Designing a minibinder against a Methylobacterium MarR family regulator

The target, a MarR family winged helix-turn-helix transcriptional regulator: MPEDDTPLVNPMEARLGYQLRRASAALMAGLAEALVPLDLRITEATVLMVLAENRNATQSALGRLLGIKRANMAPLVARLAARGLIDRAPVDRRSHGLHLTREGERLAAAAFRATAEYDGRFFGGDPDPEELRARLQVLWGAGAPEDGDE

The starting binder, 92 residues long: EPKLDLPRRKLRDGRARLRDLLRAARTPAQRAMAQDAIDFVQSLMDDGATEDEVEAWADRAQEKYAGVDPAFAAKVFEALVDILPGNDNFNQ

A model of the two together, with the target as the first chain:
Amino acid sequence: MPEDDTPLVNPMEARLGYQLRRASAALMAGLAEALVPLDLRITEATVLMVLAENRNATQSALGRLLGIKRANMAPLVARLAARGLIDRAPVDRRSHGLHLTREGERLAAAAFRATAEYDGRFFGGDPDPEELRARLQVLWGAGAPEDGDE
Amino acid sequence: EPKLDLPRRKLRDGRARLRDLLRAARTPAQRAMAQDAIDFVQSLMDDGATEDEVEAWADRAQEKYAGVDPAFAAKVFEALVDILPGNDNFNQ
Repeated sequence: MPEDDTPLVNPMEARLGYQLRRASAALMAGLAEALVPLDLRITEATVLMVLAENRNATQSALGRLLGIKRANMAPLVARLAARGLIDRAPVDRRSHGLHLTREGERLAAAAFRATAEYDGRFFGGDPDPEELRARLQVLWGAGAPEDGDE
Repeated sequence: EPKLDLPRRKLRDGRARLRDLLRAARTPAQRAMAQDAIDFVQSLMDDGATEDEVEAWADRAQEKYAGVDPAFAAKVFEALVDILPGNDNFNQ
């Protein structure tokens, strides 16, 4: 039923940047909910999933990849290790690689499925998700070539 | 580089958590880690710190205390991170 009151108008809704911000917040909230049964924060799940594809990645390399400051990486790594999900191994004199334990592998796979299922539902109405992905990647620069030496 | 704006209530709460961890420490290494963290929080209260200074402390602590039980270390680092501004990088 229509109300007698005129609905409020938010003029920022005409801005694509506003729409992007609102959509991102909604997505992140849904991803967090999808991970509750696994007792994982989004960043923890992301680290596990990255380690599933990149064995012995160093903590510093993970932080750079994910845009997480070094101070915030410390408790994240410690929590995952305390849960028995990752181990450390020396790579050289001053760095250690991280790798998943067997339980870490199981949880990474579960996190991948849960987040993939939610991602599919969130974007499921889009008629061309590959085009959307490409447009979003241009905006933040994801498609930039690897600079070679990696 | 500007000093971080850290609410005193969070600093005091973090220090209290770290003091509880110090009391619960069972090894000299755990005790040393907890005490080091307490001293660092005290320096934040007294002098403040830049973001680079906090990151440098965390890097050194991870190496210095690599032998500490991970569950204990996680609680120490969590008490410190909860004082700091949140990480806005949710893997956007």

The site centres on the target's stretch from K69 to A82, where a helix presents a small-residue patch (A71, A74, P75, A78) flanked by the positive charges of R70 and R79. Target Q59, S60 and the strand residues R88, S95 and H96 lie nearby. The binder faces this surface with its third and fourth helices. All structures and outcomes here come from comparing computed models, and none is measured. Changes are always to the binder, and each round is judged against the working design, the best so far.

1. Problem: Take A to Y at position 56, D to Q at 59, V to S at 81 and N to S at 87. Binder D59 forms a salt bridge with target R70, and V81 rests on target P75; A56 and N87 only graze the target. Does this sacrifice predicted binding strength? Solution: Yes, heavily. No reliable pose emerges, so losing a charge pair and a nonpolar contact is only a possible explanation. We keep the starting design.

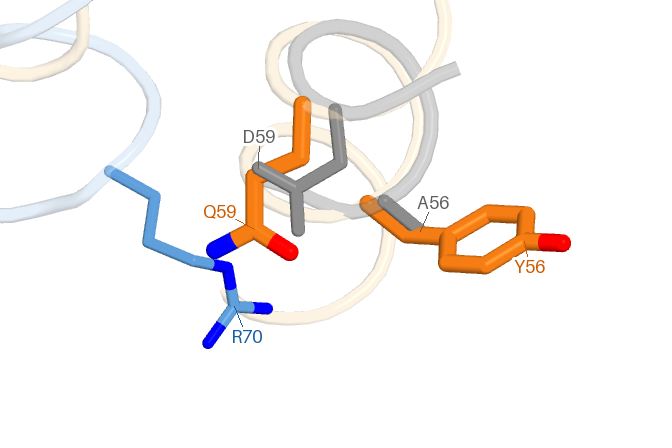
D to Q at 59 and A to Y at 56, laid onto the earlier pose near target R70, with old side chains gray, new ones orange and target residues blue. These views use one predicted model apiece and draw its polar contacts as dashes; only those that persist from model to model count as bonds in the text.

2. Problem: Binder F77 lies against target A74 and P75, N89 brushes target T43 and G67, and Q92 has no stable partner. So if I introduce F to W at position 77, N to T at 89 and Q to H at 92, does predicted binding go down? Solution: Yes, it drops sharply, and the model cannot place the binder with confidence. Tryptophan may be too bulky here, though it is not tested alone.

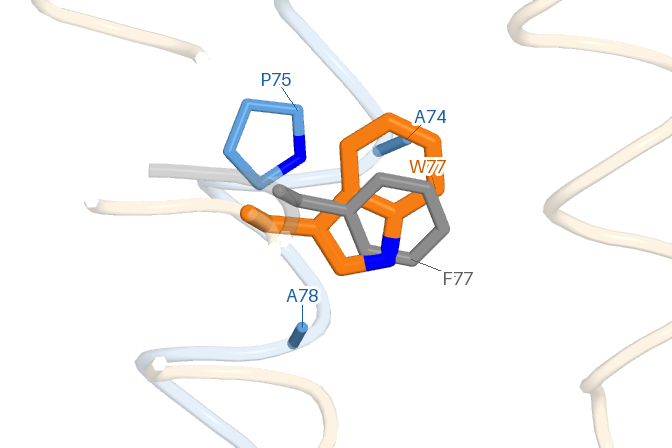
F to W at 77, with target A74, P75 and A78.

3. Problem: Binder A58 touches target A71, F77 covers target A74 and P75, and L84 grazes target A71. Characterise the predicted outcome of A to F at position 58, F to Y at 77 and L to F at 84. Solution: Greatly improved binding, giving a new working design. F58 spans target R70, A71 and A74, Y77 keeps the old contacts, and F84 has no stable partner. Binder D59 gains a hydrogen bond to target S60, while Q62 and E63 settle against target Q59 and S95. A flat ring plausibly covers the alanine patch better than a methyl group, but the changes share the credit.

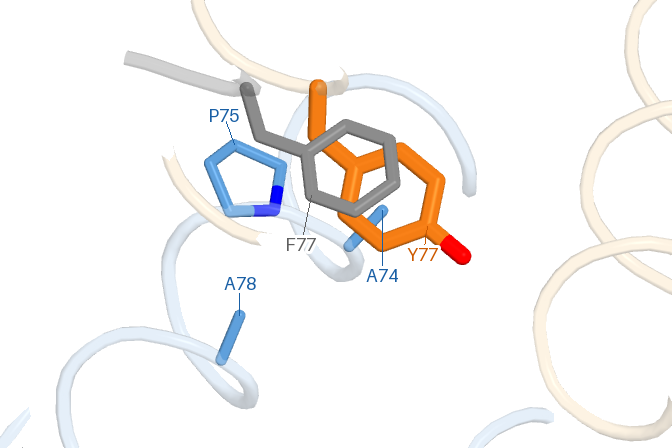
F to Y at 77, with target A74, P75 and A78.

4. Problem: Binder D59 engages target S60 and R70, while E63 touches target S95 and hydrogen-bonds to the backbone and side chain of target H96. Do D to S at position 59 and E to S at 63 sacrifice predicted strength? Solution: Yes, strength is sacrificed. S59 still touches target R70 but loses the salt bridge and hydrogen bond, and S63 has no steady contact. Serine is probably too short to replace these carboxylates in this pose.

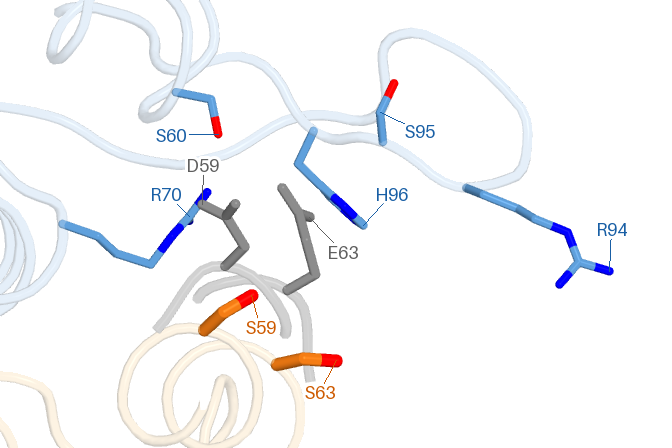
D to S at 59 and E to S at 63, with target S60, R70, S95 and H96.

5. Problem: Binder E63 bonds to target H96, while A71 and F90 barely reach target A82 and T43. If I introduce E to R at position 63, A to R at 71 and F to Y at 90, does modelled binding go down? Solution: Yes, it drops. Binder R71 leans on target A82 and Y90 stays marginal, but R63 gives up H96 and merely grazes target R94. A positive side chain likely suits this arginine-rich edge poorly.

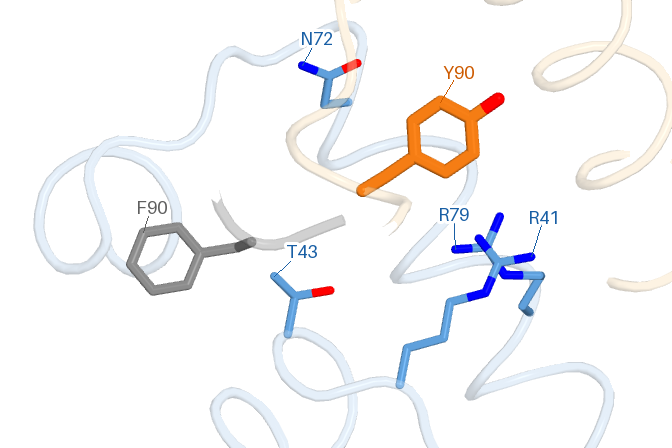
F to Y at 90, with the old binder laid onto the new pose near target R41, T43 and N72.

6. Problem: Binder F58 spans target R70, A71 and A74, E78 pairs with target R79, F90 grazes target T43, and Q92 touches target I42. Characterise the computed outcome of F to M at position 58, E to I at 78, F to Y at 90 and Q to R at 92. Solution: Severely impaired binding. M58 retains only target A71, I78 cannot form the salt bridge, and R92 has no lasting contact. Y90 gains target T43, I68 and N72, which apparently cannot offset the central losses.

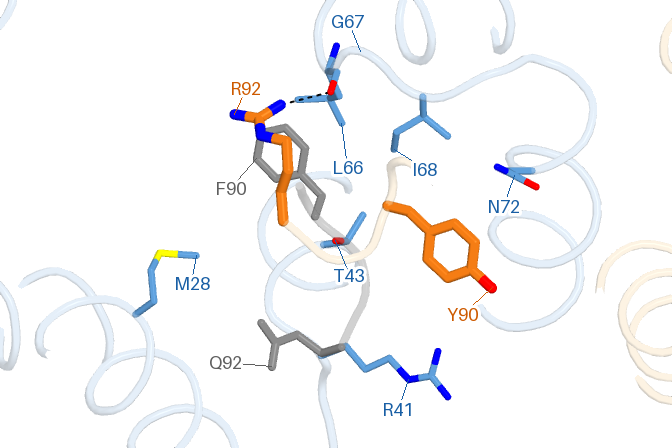
F to Y at 90 and Q to R at 92, with target T43, I68 and N72.

7. Problem: Binder F58 covers target R70, A71 and A74, and F90 brushes target T43. Do F to W at position 58 and F to A at 90 sacrifice predicted strength? Solution: Yes, a great deal. The binder adopts another pose, with W58 on target A74, P75 and A78, and A90 grazing target L66. The larger ring may not fit where phenylalanine sits.

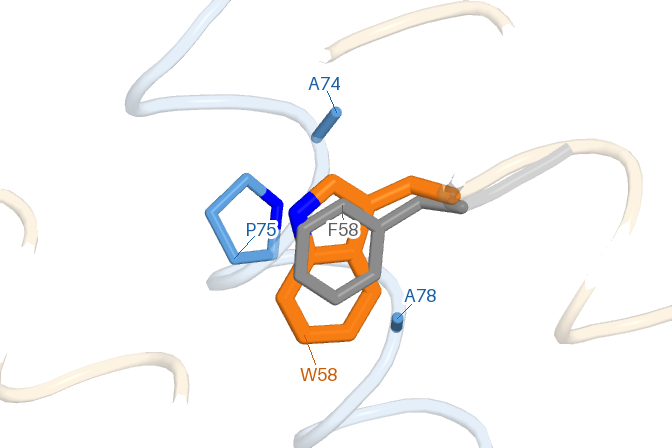
F to W at 58, with the old binder laid onto the new pose near target A74, P75 and A78.

8. Problem: Binder D59 holds target S60 and R70, P70 rests on target A81 and A82, Y77 covers target A74 and P75, and F90 grazes target T43. If I introduce D to E at position 59, P to Y at 70, Y to Q at 77 and F to Y at 90, does predicted binding go down? Solution: Yes, it falls, and the binder docks differently. E59 barely reaches target R88, Y70 moves to target R83 and G84, Q77 to target A78, R79 and A82, and Y90 meets target M28, T43 and T46. Losing the ring at 77 may help unseat the original arrangement.

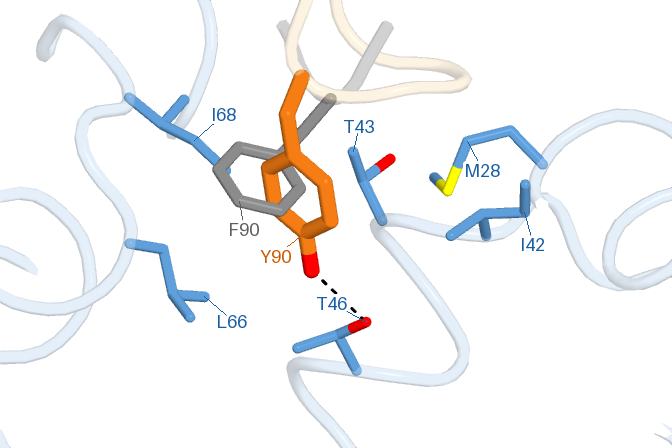
F to Y at 90, with target M28, T43 and T46.

9. Problem: Binder D59 engages target S60 and R70, while A73 and N91 skim target A78 and T43. Characterise the predicted outcome of D to S at position 59, A to V at 73 and N to Q at 91. Solution: Essentially unchanged binding, in a different pose. V73 meets target A82, while S59 and Q91 have no stable partners. The contacts do not explain the tie, but D59 seems dispensable in this other arrangement. The working design stays.

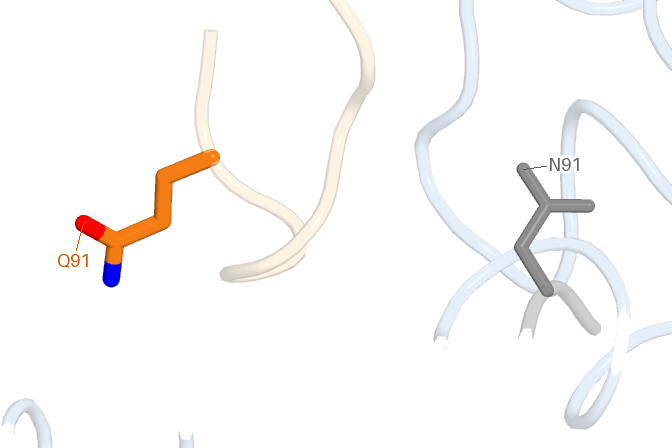
N to Q at 91, with the old binder laid onto the new pose and no target residue close enough to draw.

10. Problem: Binder F58 and Y77 cover the target's alanine patch, A66 touches target R88 and H96, and binder A74 meets target A78. Do F to H at position 58, A to K at 66, A to V at 74 and Y to F at 77 sacrifice modelled strength? Solution: Yes, severely, and the pose shifts. F77 keeps its contacts and V74 adds target R79, but H58 loses target A74 and K66 has no steady partner. Despite a new salt bridge from binder D59 to target R88, a more polar ring at 58 and a lysine near that arginine are plausible liabilities.

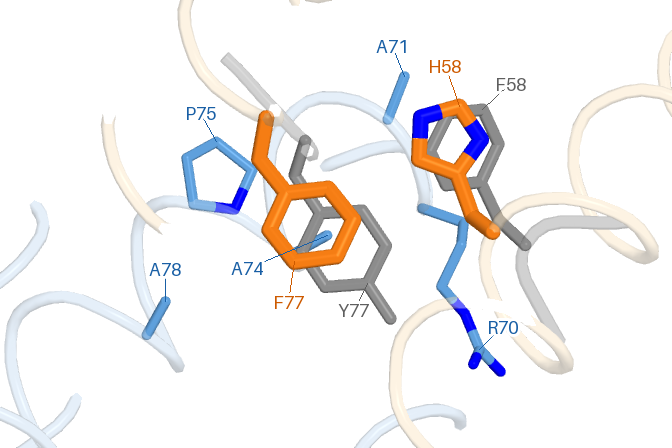
F to H at 58 and Y to F at 77, with target R70, A71, A74 and P75.

11. Problem: Binder E55 forms a salt bridge with target R70, and D88 has no stable contact. If I introduce E to N at position 55 and D to N at 88, does predicted binding go down? Solution: No, it goes up, and this becomes the working design. N55 still lies against target R70, N88 stays free, and binder F84 now rests on target A71. The salt bridge at 55 is gone, as is that between binder E51 and target K69, so both appear expendable. The contacts do not clearly explain the gain.

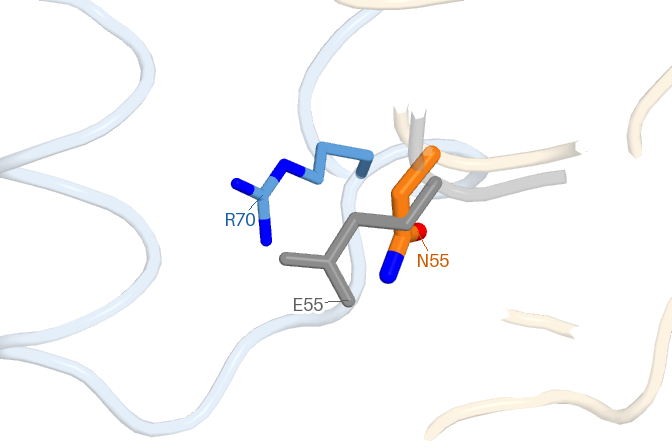
E to N at 55, with target R70.

12. Problem: Binder N55 and D59 touch target R70, E63 holds target R94, S95 and H96, and binder A74 meets target A78 and R79. Characterise the computed outcome of N to I at position 55, D to Y at 59, E to N at 63 and A to Y at 74. Solution: Greatly impaired binding, with a shifted pose. I55 keeps target R70, Y59 moves to target R88 and H96, Y74 hydrogen-bonds to target R79, and N63 loses its partners. Binder F58 leaves target R70 and A71, suggesting that the bulky tyrosines displace the central packing.

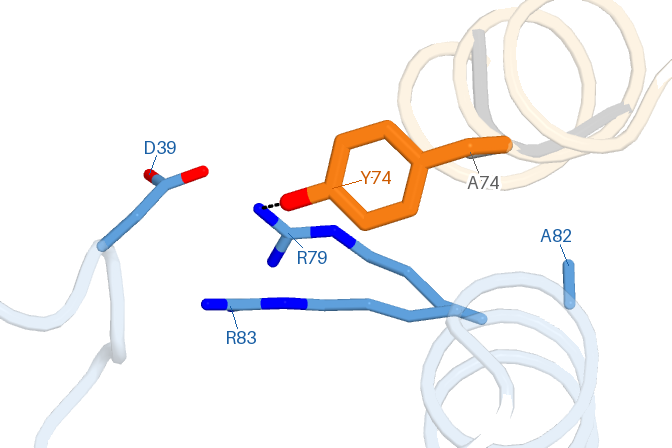
A to Y at 74, with the old binder laid onto the new pose near target R79, A82 and R83.

13. Problem: Binder E63 bonds to target H96, and N87 skims target K69 and N72. Do E to S at position 63 and N to L at 87 sacrifice predicted strength? Solution: Yes, by a wide margin. L87 gains contact with target K69 and a backbone hydrogen bond to target N72, but S63 lets go, and binder Q62 loses its bond to target S60. Position 63 probably steadies its neighbours too.

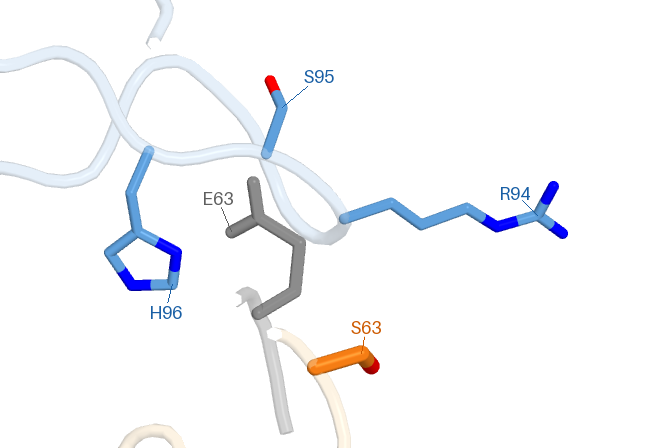
E to S at 63, with target R94, S95 and H96.

14. Problem: Binder D59 links target S60 and R70, and E63 holds target R94, S95 and H96. If I introduce D to E at position 59 and E to S at 63, does modelled binding go down? Solution: Yes, it drops steeply, leaving no trustworthy pose. Keeping the charge at 59 on a longer side chain apparently cannot make up for losing the acid at 63.

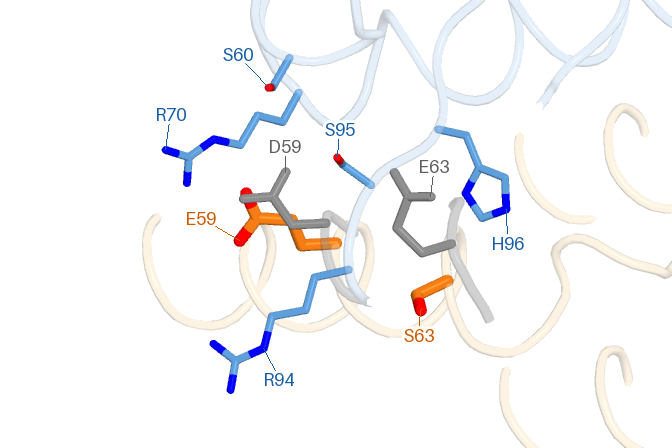
D to E at 59 and E to S at 63, with target S60, R70, S95 and H96.

15. Problem: Binder E63 holds target R94, S95 and H96, V81 touches target N72, and M33 and Q92 have no stable partners. Characterise the predicted outcome of M to F at position 33, E to D at 63, V to A at 81 and Q to N at 92. Solution: Improved binding, and we carry these changes forward. D63 keeps all of glutamate's contacts, A81 only skims the target, and F33 and N92 stay free. The shorter acid may hold the same bonds with less flexibility to lose, but no change is isolated.

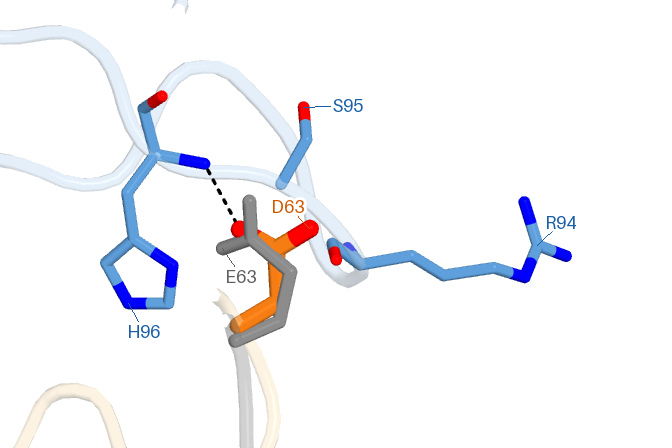
E to D at 63, with target R94, S95 and H96.

The best design combines rounds 3, 11 and 15 and is predicted to bind far better than the start, with a confidently modelled interface: EPKLDLPRRKLRDGRARLRDLLRAARTPAQRAFAQDAIDFVQSLMDDGATEDEVNAWFDRAQDKYAGVDPAFAAKVYEALADIFPGNNNFNN

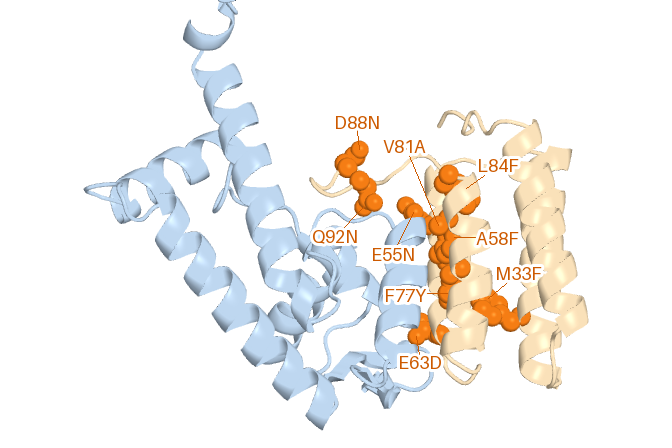
The final complex, with the target pale blue, the binder pale orange and side chains that differ from the start as orange spheres.

What does this target want? The predictions favor aromatic cover for its alanine and proline patch: phenylalanine at binder position 58, over target R70, A71 and A74, and tyrosine at 77, over target A74 and P75. Around this core they favor aspartate at 59 for target S60 and R70, glutamine at 62 for target Q59 and S60, an acid at 63 for target H96, and glutamate at 78 for target R79. Compact binder residues A66, P70 and A74 complete the fit, while 55 needs no charge.

They disfavor tryptophan at 58 or 77, methionine or histidine at 58, bulk at 74, and trading central contacts for peripheral ones at 87 or 90. Every variant lacking the acid at 63 is predicted to bind worse. Since changes always come in groups, each of these preferences remains an inference.